Designing a minibinder against a nucleotidyltransferase domain-containing protein

A surface that mixes charged side chains, hydrophobic patches and exposed backbone poses a chemical problem: a binder must cover the greasy parts while compensating the polar groups for the water they lose. The target here, a nucleotidyltransferase domain-containing protein from Nitrososphaerota, presents such a surface to a 66-residue minibinder.

Target sequence: MSEEPSIRSRRIAEKLVENLLKVFGENLVSVALFGSAARGEAREDSDIDLLIVIEGLPKDRFERYELFREAEERLGDEAFRISPILKTPEEASRITPLYLDLVEDSIILYDKGGFMRGILERLRKRLKELGAKRVRSGKCWYWILKPDLKFGEVIEIE

Starting binder: SWRVTNLAEMEKKILEVYKELKKNPKADKLPNSEIAELIDEILVKKKISLIVFSHEDVKKIVKKNQ

Structure prediction before any mutation:
């Protein structure tokens, strides 16, 4: 029997975590699965979307991807759908729209010291305080972070 | 300071940033997830909007315009 695509994606991601630990050791900080696989909605051709936090990555985004390939290659044939976002811990502490998706739909596969869990819990509380709303427009989703924001008011989210 | 804009203006901002990223010839070697996140990091740094596309929708916009 064929394996359900979201279950297969999670299994591949879990294997990747083990490879990342072999390649990066104590520098591996967190791995979170998101997107369709995390929601249980993956298809055979869906990407395996991962946020991967590693201490000591080069600042050059293209160079860090080459370092990541060693862990990916250890998967062999199963690697072709991996779609990583690679961040240092400092970069991962800066909130982007990605984190709004993660708050809703992520599965944390590895989390040294609760690093990512802490960020997402703090964000979740902040979104509640702001009255943030997720709104649909046609086939896309967006967020209104503070519906009652007055002109000139500035919001920061850590 | 920045204010909430409509979705059409937000998509335009995304595409402007994407066009700048493509000037680096190595950009073609990054997965669309990395490109989408780089776009969002730049936009957040500029404090452009309180209305944001989801990461997946930014990724779709990038893919449509490759």
């Amino acid at each position: 029997m064929s394996e359900e695509p979201s279950i297969r994606s999670r299994r591949i991601a879990e294997k990747l975590v083990e490879n990342l630990l072999k390649v990066f050791g104590e520098n591996l900080v967190s791995v979170a699965l998101f997107g369709s696989a995390a929601r249980g909605e993956a298809r055979e051709d869906s990407d395996i979307d991962l946020l991967i936090v590693i201490e000591g990555l080069p600042k050059d985004r293209f160079e860090r991807y080459e370092l990541f390939r060693e862990a990916e290659e250890r998967l062999g044939d199963e690697a072709f759908r991996i779609s990583p976002i690679l961040k240092t811990p400092e970069e991962a502490s800066r909130i982007t729209p990605l984190y709004l998706d993660l708050v809703e739909d992520s599965i944390i596969l590895y989390d040294k010291g609760g690093f990512m869990r802490g960020i997402l819990e703090r964000l979740r509380k902040r979104l509640k305080e702001l009255g943030a709303k997720r709104v649909r427009s046609g086939k896309c989703w967006y967020w209104i972070l503070k519906p009652d924001l007055k002109f000139g008011e500035v919001i920061e989210i850590e | 300071s920045w204010r909430v804009t409509n979705l059409a203006e937000m998509e335009k901002k995304i595409l402007e940033v994407y066009k700048e990223l493509k000037k680096n010839p190595k950009a073609d070697k990054l997965p669309n997830s990395e490109i989408a996140e780089l776009i969002d990091e730049i936009l957040v740094k500029k404090k452009i909007s309180l209305i944001v596309f989801s990461h997946e929708d930014v990724k779709k916009i990038v893919k449509k315009n490759q």

All structures and changes in binding are predictions, not measurements. Substitutions are always in the binder, and each variant is made from and compared with the incumbent, the best design so far.

The Leu50Gly variant is built from the starting design and is predicted to be the stronger binder. Leu50, in the loop before the binder's strand, rests against target Leu149. Glycine gives up that contact and forms a main-chain hydrogen bond with target Leu145, perhaps because its flexibility lets the loop align with the target's backbone. This variant becomes the incumbent.

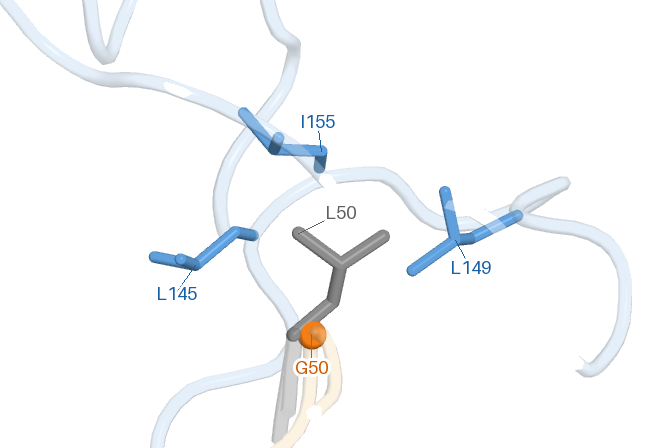
Leu50Gly, with the old residue in gray, the new in orange, and target Leu145, Leu149 and Ile155 in blue. In every panel, a dashed line is a polar contact in that particular model; the description keeps to bonds found in a majority of the models.

Ser54Tyr on the binder leaves predicted binding level with the incumbent. Just after the strand, Ser54 pairs its backbone with that of target Trp141. Tyrosine instead lies against target Asp101, Trp141 and Trp143 and hydrogen-bonds to Arg134 and Trp143, while binder Gly50 and Asp57 lose their bonds to the target backbone. Gains and losses apparently cancel, and serine stays.

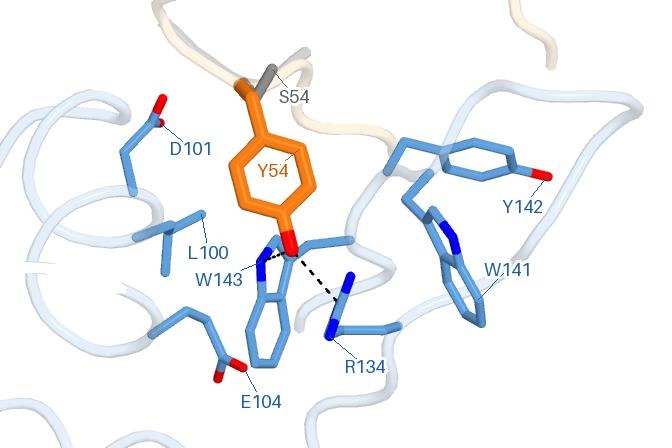
Ser54Tyr beside target Asp101, Arg134, Trp141 and Trp143.

The Pro31Arg variant seems, in the model, to bind about as strongly as the incumbent. Proline, in the loop before helix 3, touches target Tyr65 and Pro84. Arginine exchanges these for contact with Ser83 and hydrogen bonds to the backbone of target Phe80 and Ile82. The trade appears even, and proline is retained.

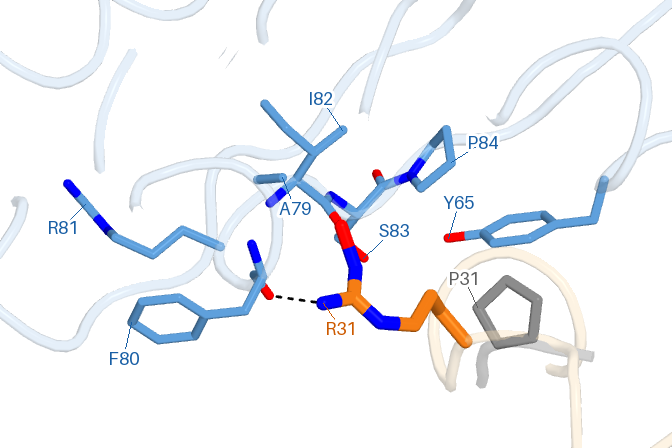
Pro31Arg with target Tyr65, Phe80, Ile82, Ser83 and Pro84.

Consider Glu41Asn, which is predicted to worsen binding. From helix 3, Glu41 forms salt bridges with target Arg61 and Lys87. Asparagine, shorter and neutral, merely grazes target Thr96. This basic patch probably needs the charge and reach of glutamate, which is kept.

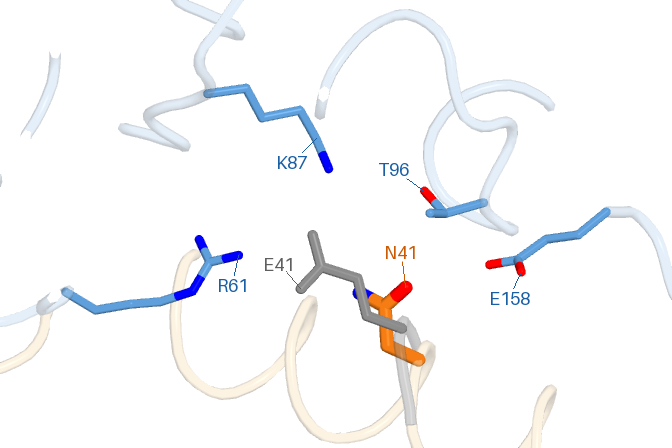
Glu41Asn with target Arg61, Lys87 and Thr96.

When Glu34Lys is modeled, the complex is greatly destabilized. Glu34, also on helix 3, pairs with target Arg61, touches Ile85 and hydrogen-bonds to the backbone of Leu86. Lysine places a positive charge beside that arginine, and binder Pro31 and Glu37 lose some packing. Repulsion is a likely cause, and the variant is discarded.

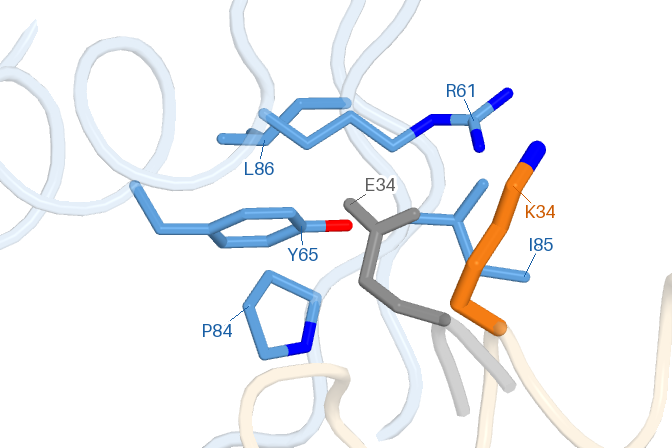
Glu34Lys with target Arg61, Ile85 and Leu86.

Pro31Glu/Glu41Gln/Glu56Asp/Asp57Lys seems to diminish predicted affinity. Glu31 loses proline's snug fit, and Gln41 forfeits the salt bridges to target Arg61 and Lys87. On helix 4, the shorter Asp56 no longer pairs with target Arg39, and Lys57 drops a hydrogen bond to the backbone of target Trp141. The result agrees with Glu41Asn, although no single substitution can be blamed. The incumbent stands.

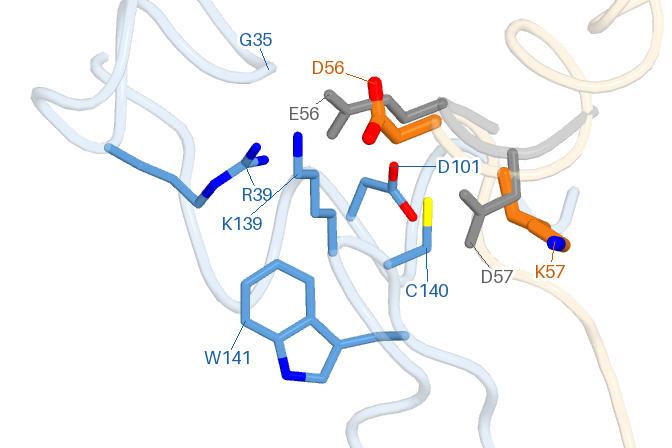
Glu56Asp/Asp57Lys with target Arg39, Asp101, Cys140 and Trp141.

The Asn6Arg variant, built from the incumbent, is computed to be the stronger binder. Neither side chain at this helix 1 position makes a lasting contact with the target. Elsewhere, binder Trp2 meets target Phe151, and binder Asn24 and Lys26 settle against target Phe62, while other contacts lapse. These shifts do not clearly explain the gain. Arg6 is carried forward.

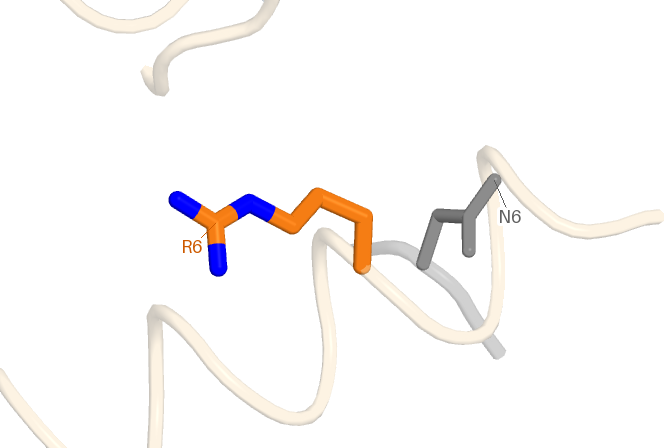
Asn6Arg, with no target residue near enough to draw.

Ser49Pro on the binder raises predicted binding above the incumbent. Both residues only brush target Leu145, Glu153 and Val154, so the contacts offer no explanation. Proline restricts the backbone and may hold this loop in a shape suited to binding. It joins the incumbent.

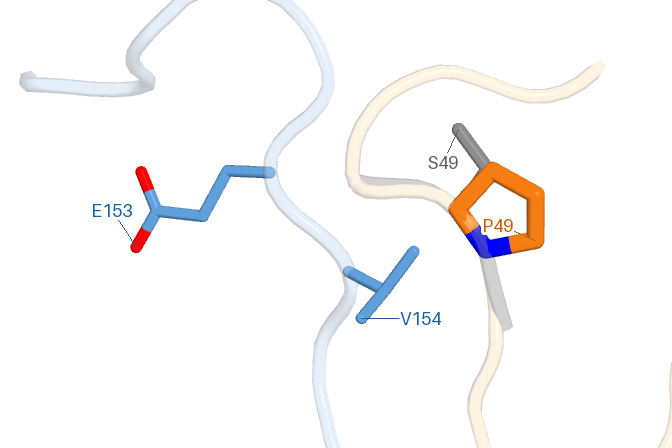
Ser49Pro near target Glu153 and Val154.

It seems from the model that the Ile48Trp variant binds about as strongly as the incumbent. In the same loop, Ile48 nestles against target Ile95 and Leu145 and pairs its backbone with Ile155. Tryptophan keeps these contacts and reaches target Thr96, Pro97, Leu100 and Ile157, but binder Gly50, Val52 and Ser54 lose contacts. The large ring may gain at its neighbors' expense, and it is not adopted.

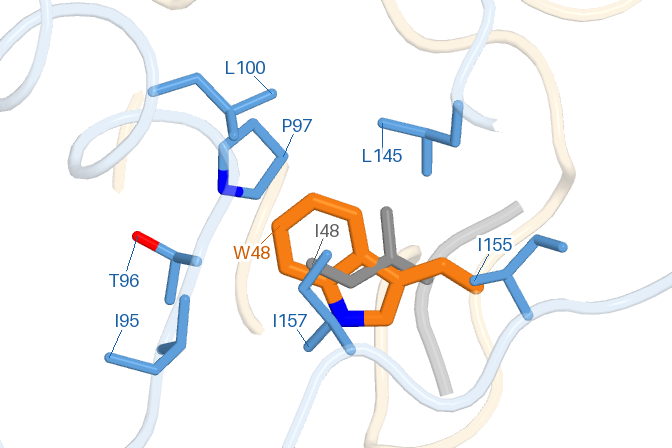
Ile48Trp among target Ile95, Pro97, Leu100, Leu145 and Ile157.

Consider Glu34Met, which is predicted to leave binding much as it is. The salt bridge to target Arg61 and the hydrogen bonds to Tyr65 and Leu86 give way to nonpolar contact with the same residues. The acid thus appears dispensable, suggesting that lysine's penalty comes mainly from its positive charge. Glu34 remains.

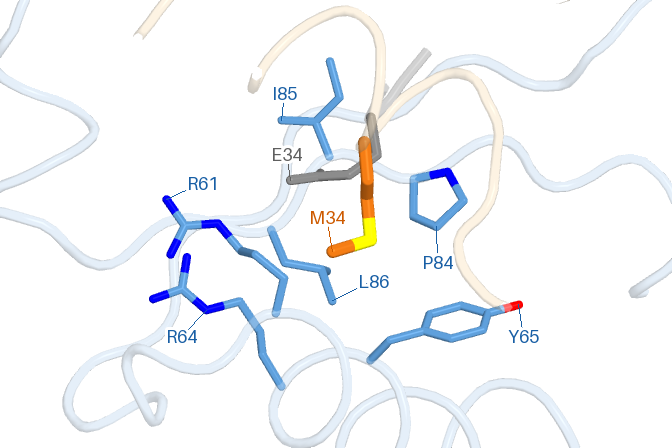
Glu34Met with target Arg61, Tyr65 and Leu86.

When Lys26Arg/Lys47Gly/His55Phe/Asp57Glu is modeled, the complex is stabilized. Arg26, on helix 2, adds a salt bridge to target Asp60. Phe55 keeps histidine's contacts with target Phe34, Leu98 and Asp101 and adds Ile85, a plausible fit for a more hydrophobic ring. Gly47 surrenders the loop lysine's packing against target Val154 and Glu156, and Glu57 keeps target Cys140 but loses Trp141. The credit cannot be assigned, and all four substitutions pass into the incumbent.

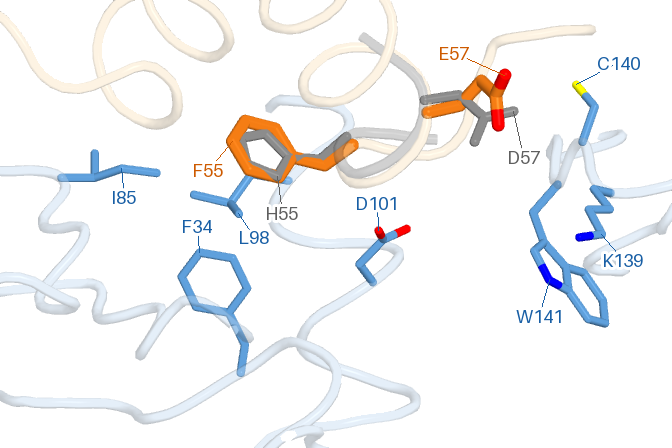
His55Phe/Asp57Glu with target Phe34, Ile85, Leu98, Cys140 and Trp141.

Arg26Leu seems to leave predicted affinity intact. Leucine loses the salt bridge to target Asp60 but still leans on Phe62. The bridge therefore appears to add little, as is common for ion pairs that compete with water. Arginine stays.

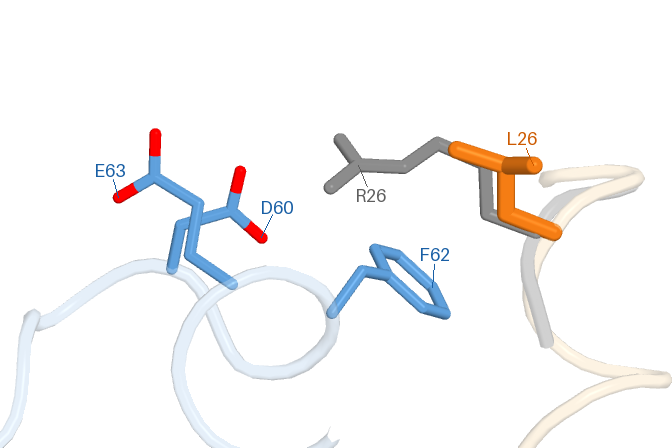
Arg26Leu beside target Asp60, Phe62 and Glu63.

The Ile48Met variant is built from the incumbent and is predicted to be neither stronger nor weaker. Methionine preserves isoleucine's contacts, including the backbone bond to target Ile155, and extends to target Pro97 and Ile157. As with tryptophan, covering more of this patch brings no evident benefit, and isoleucine is kept.

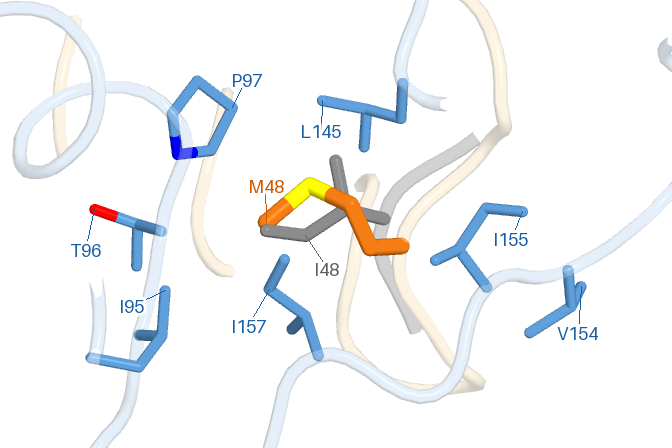
Ile48Met among target Ile95, Pro97, Leu145, Ile155 and Ile157.

Trp2Tyr/Glu37Asn/Phe55Gln/Glu57Asn on the binder sends predicted binding far below the incumbent. Glu37, on helix 3, lies among target Ile85, Lys87, Thr96 and Leu98, forming a salt bridge with the lysine and a hydrogen bond with the threonine. Asparagine manages only contact with Ile85 and a hydrogen bond to Lys87. Tyr2 leaves target Phe151, Gln55 leaves target Phe34 and Ile85, and Asn57 still touches target Cys140. Losing the well-enclosed Glu37 is a plausible cause, but it is not tested alone. The variant is set aside.

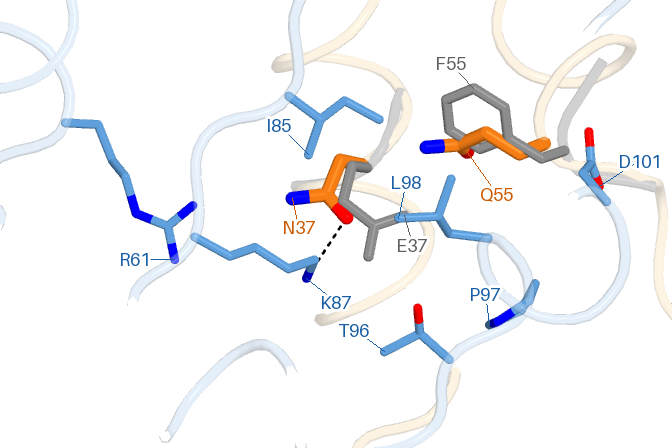
Glu37Asn/Phe55Gln with target Ile85, Lys87, Thr96 and Leu98.

The Glu34Ile/Leu38Glu/Asp40Asn/Phe55Ala variant seems, as computed, to bind about as strongly as the incumbent. Ile34 replaces polar bonds with packing against target Tyr65, Pro84 and Leu86. Glu38 scarcely reaches target Arg61, on which leucine rests, and Asn40 maintains contact with target Pro97. Ala55 loses target Phe34 and Ile85 but keeps Leu98 and its own backbone's bond to Asp101. Unless the other substitutions compensate, the ring at binder position 55 matters less than its contacts suggest. The incumbent is unchanged.

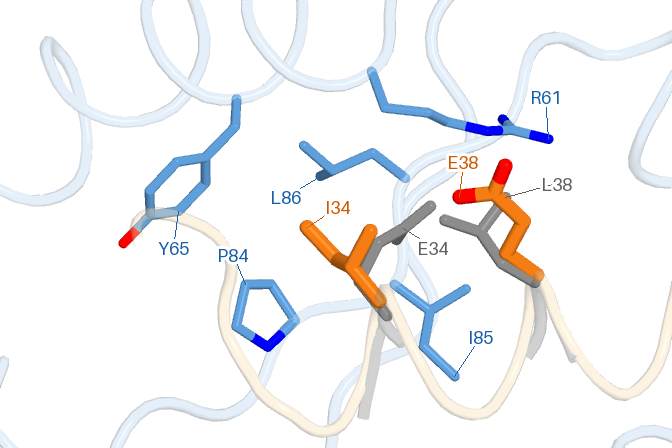
Glu34Ile/Leu38Glu with target Arg61, Tyr65, Pro84 and Leu86.

Consider Arg26Lys, which is expected to leave binding alone. Restoring the original lysine removes the salt bridge to target Asp60 and preserves contact with Phe62. Arg26 is retained, but it is unlikely by itself to explain the gain of the variant that introduced it.

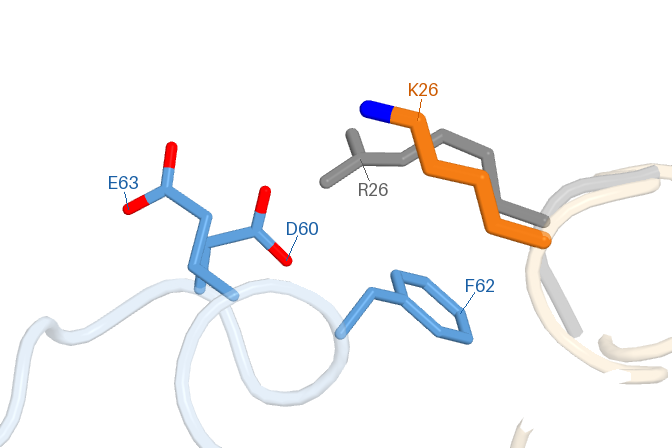
Arg26Lys beside target Asp60, Phe62 and Glu63.

When Ala27Val/Ile48Asn/Ile51Ser/Glu57Ile is modeled, the complex is destabilized. Asn48 still bonds to the backbone of target Ile155 but withdraws from Ile95, Thr96 and Leu145. In the strand, Ser51 loses isoleucine's close fit against target Tyr142 and Leu149. Binder position 27 still only skims target Phe62, and position 57 still touches target Cys140. Replacing the isoleucines at 48 and 51 with polar residues is the likeliest cause, though neither change is isolated. The variant is not kept.

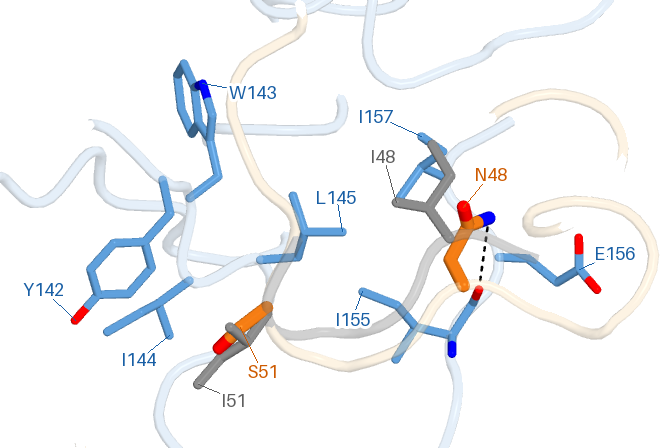
Ile48Asn/Ile51Ser with target Tyr142, Leu145, Ile155 and Ile157.

The best design overall carries Asn6Arg/Lys26Arg/Lys47Gly/Ser49Pro/Leu50Gly/His55Phe/Asp57Glu. It is predicted to bind far better than the starting design, and its interface is modeled with confidence.

Final binder: SWRVTRLAEMEKKILEVYKELKKNPRADKLPNSEIAELIDEILVKKGIPGIVFSFEEVKKIVKKNQ

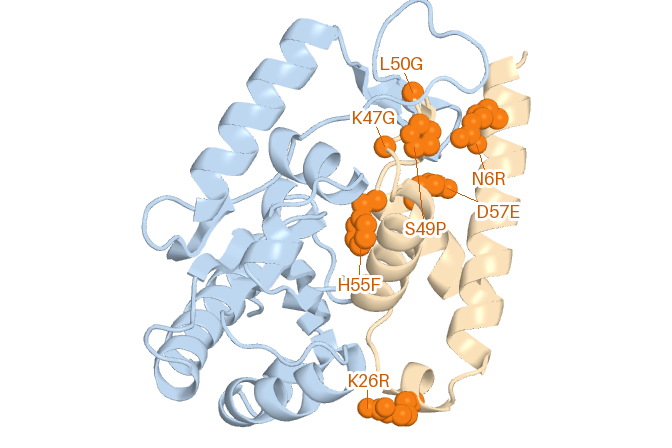
The final complex, with the target in pale blue, the binder in pale orange, and side chains that differ from the start as orange spheres.

For this target, the predictions favor a binder whose helix 3 presents glutamates to target Arg61 and Lys87. The evidence is direct for Glu41 and suggestive for Glu37. Binder position 34 accepts glutamate or a hydrophobic residue, whereas lysine there is strongly disfavored.

They also favor a binder loop and strand that pair with the target's backbone, with proline at 49, glycine at 50 and, probably, hydrophobic side chains at 48 and 51. Arginine is preferred at binder position 6 for reasons the contacts leave unclear. Position 26 tolerates arginine, lysine or leucine against target Phe62, while binder Gly47, Phe55 and Glu57 are supported only as part of a group. Extra bulk at 48 or 54 brings no predicted gain. The changes to avoid are positive charge beside target Arg61, neutral amides in place of binder Glu41 and probably Glu37, and, more tentatively, polar replacements for binder Ile48 and Ile51.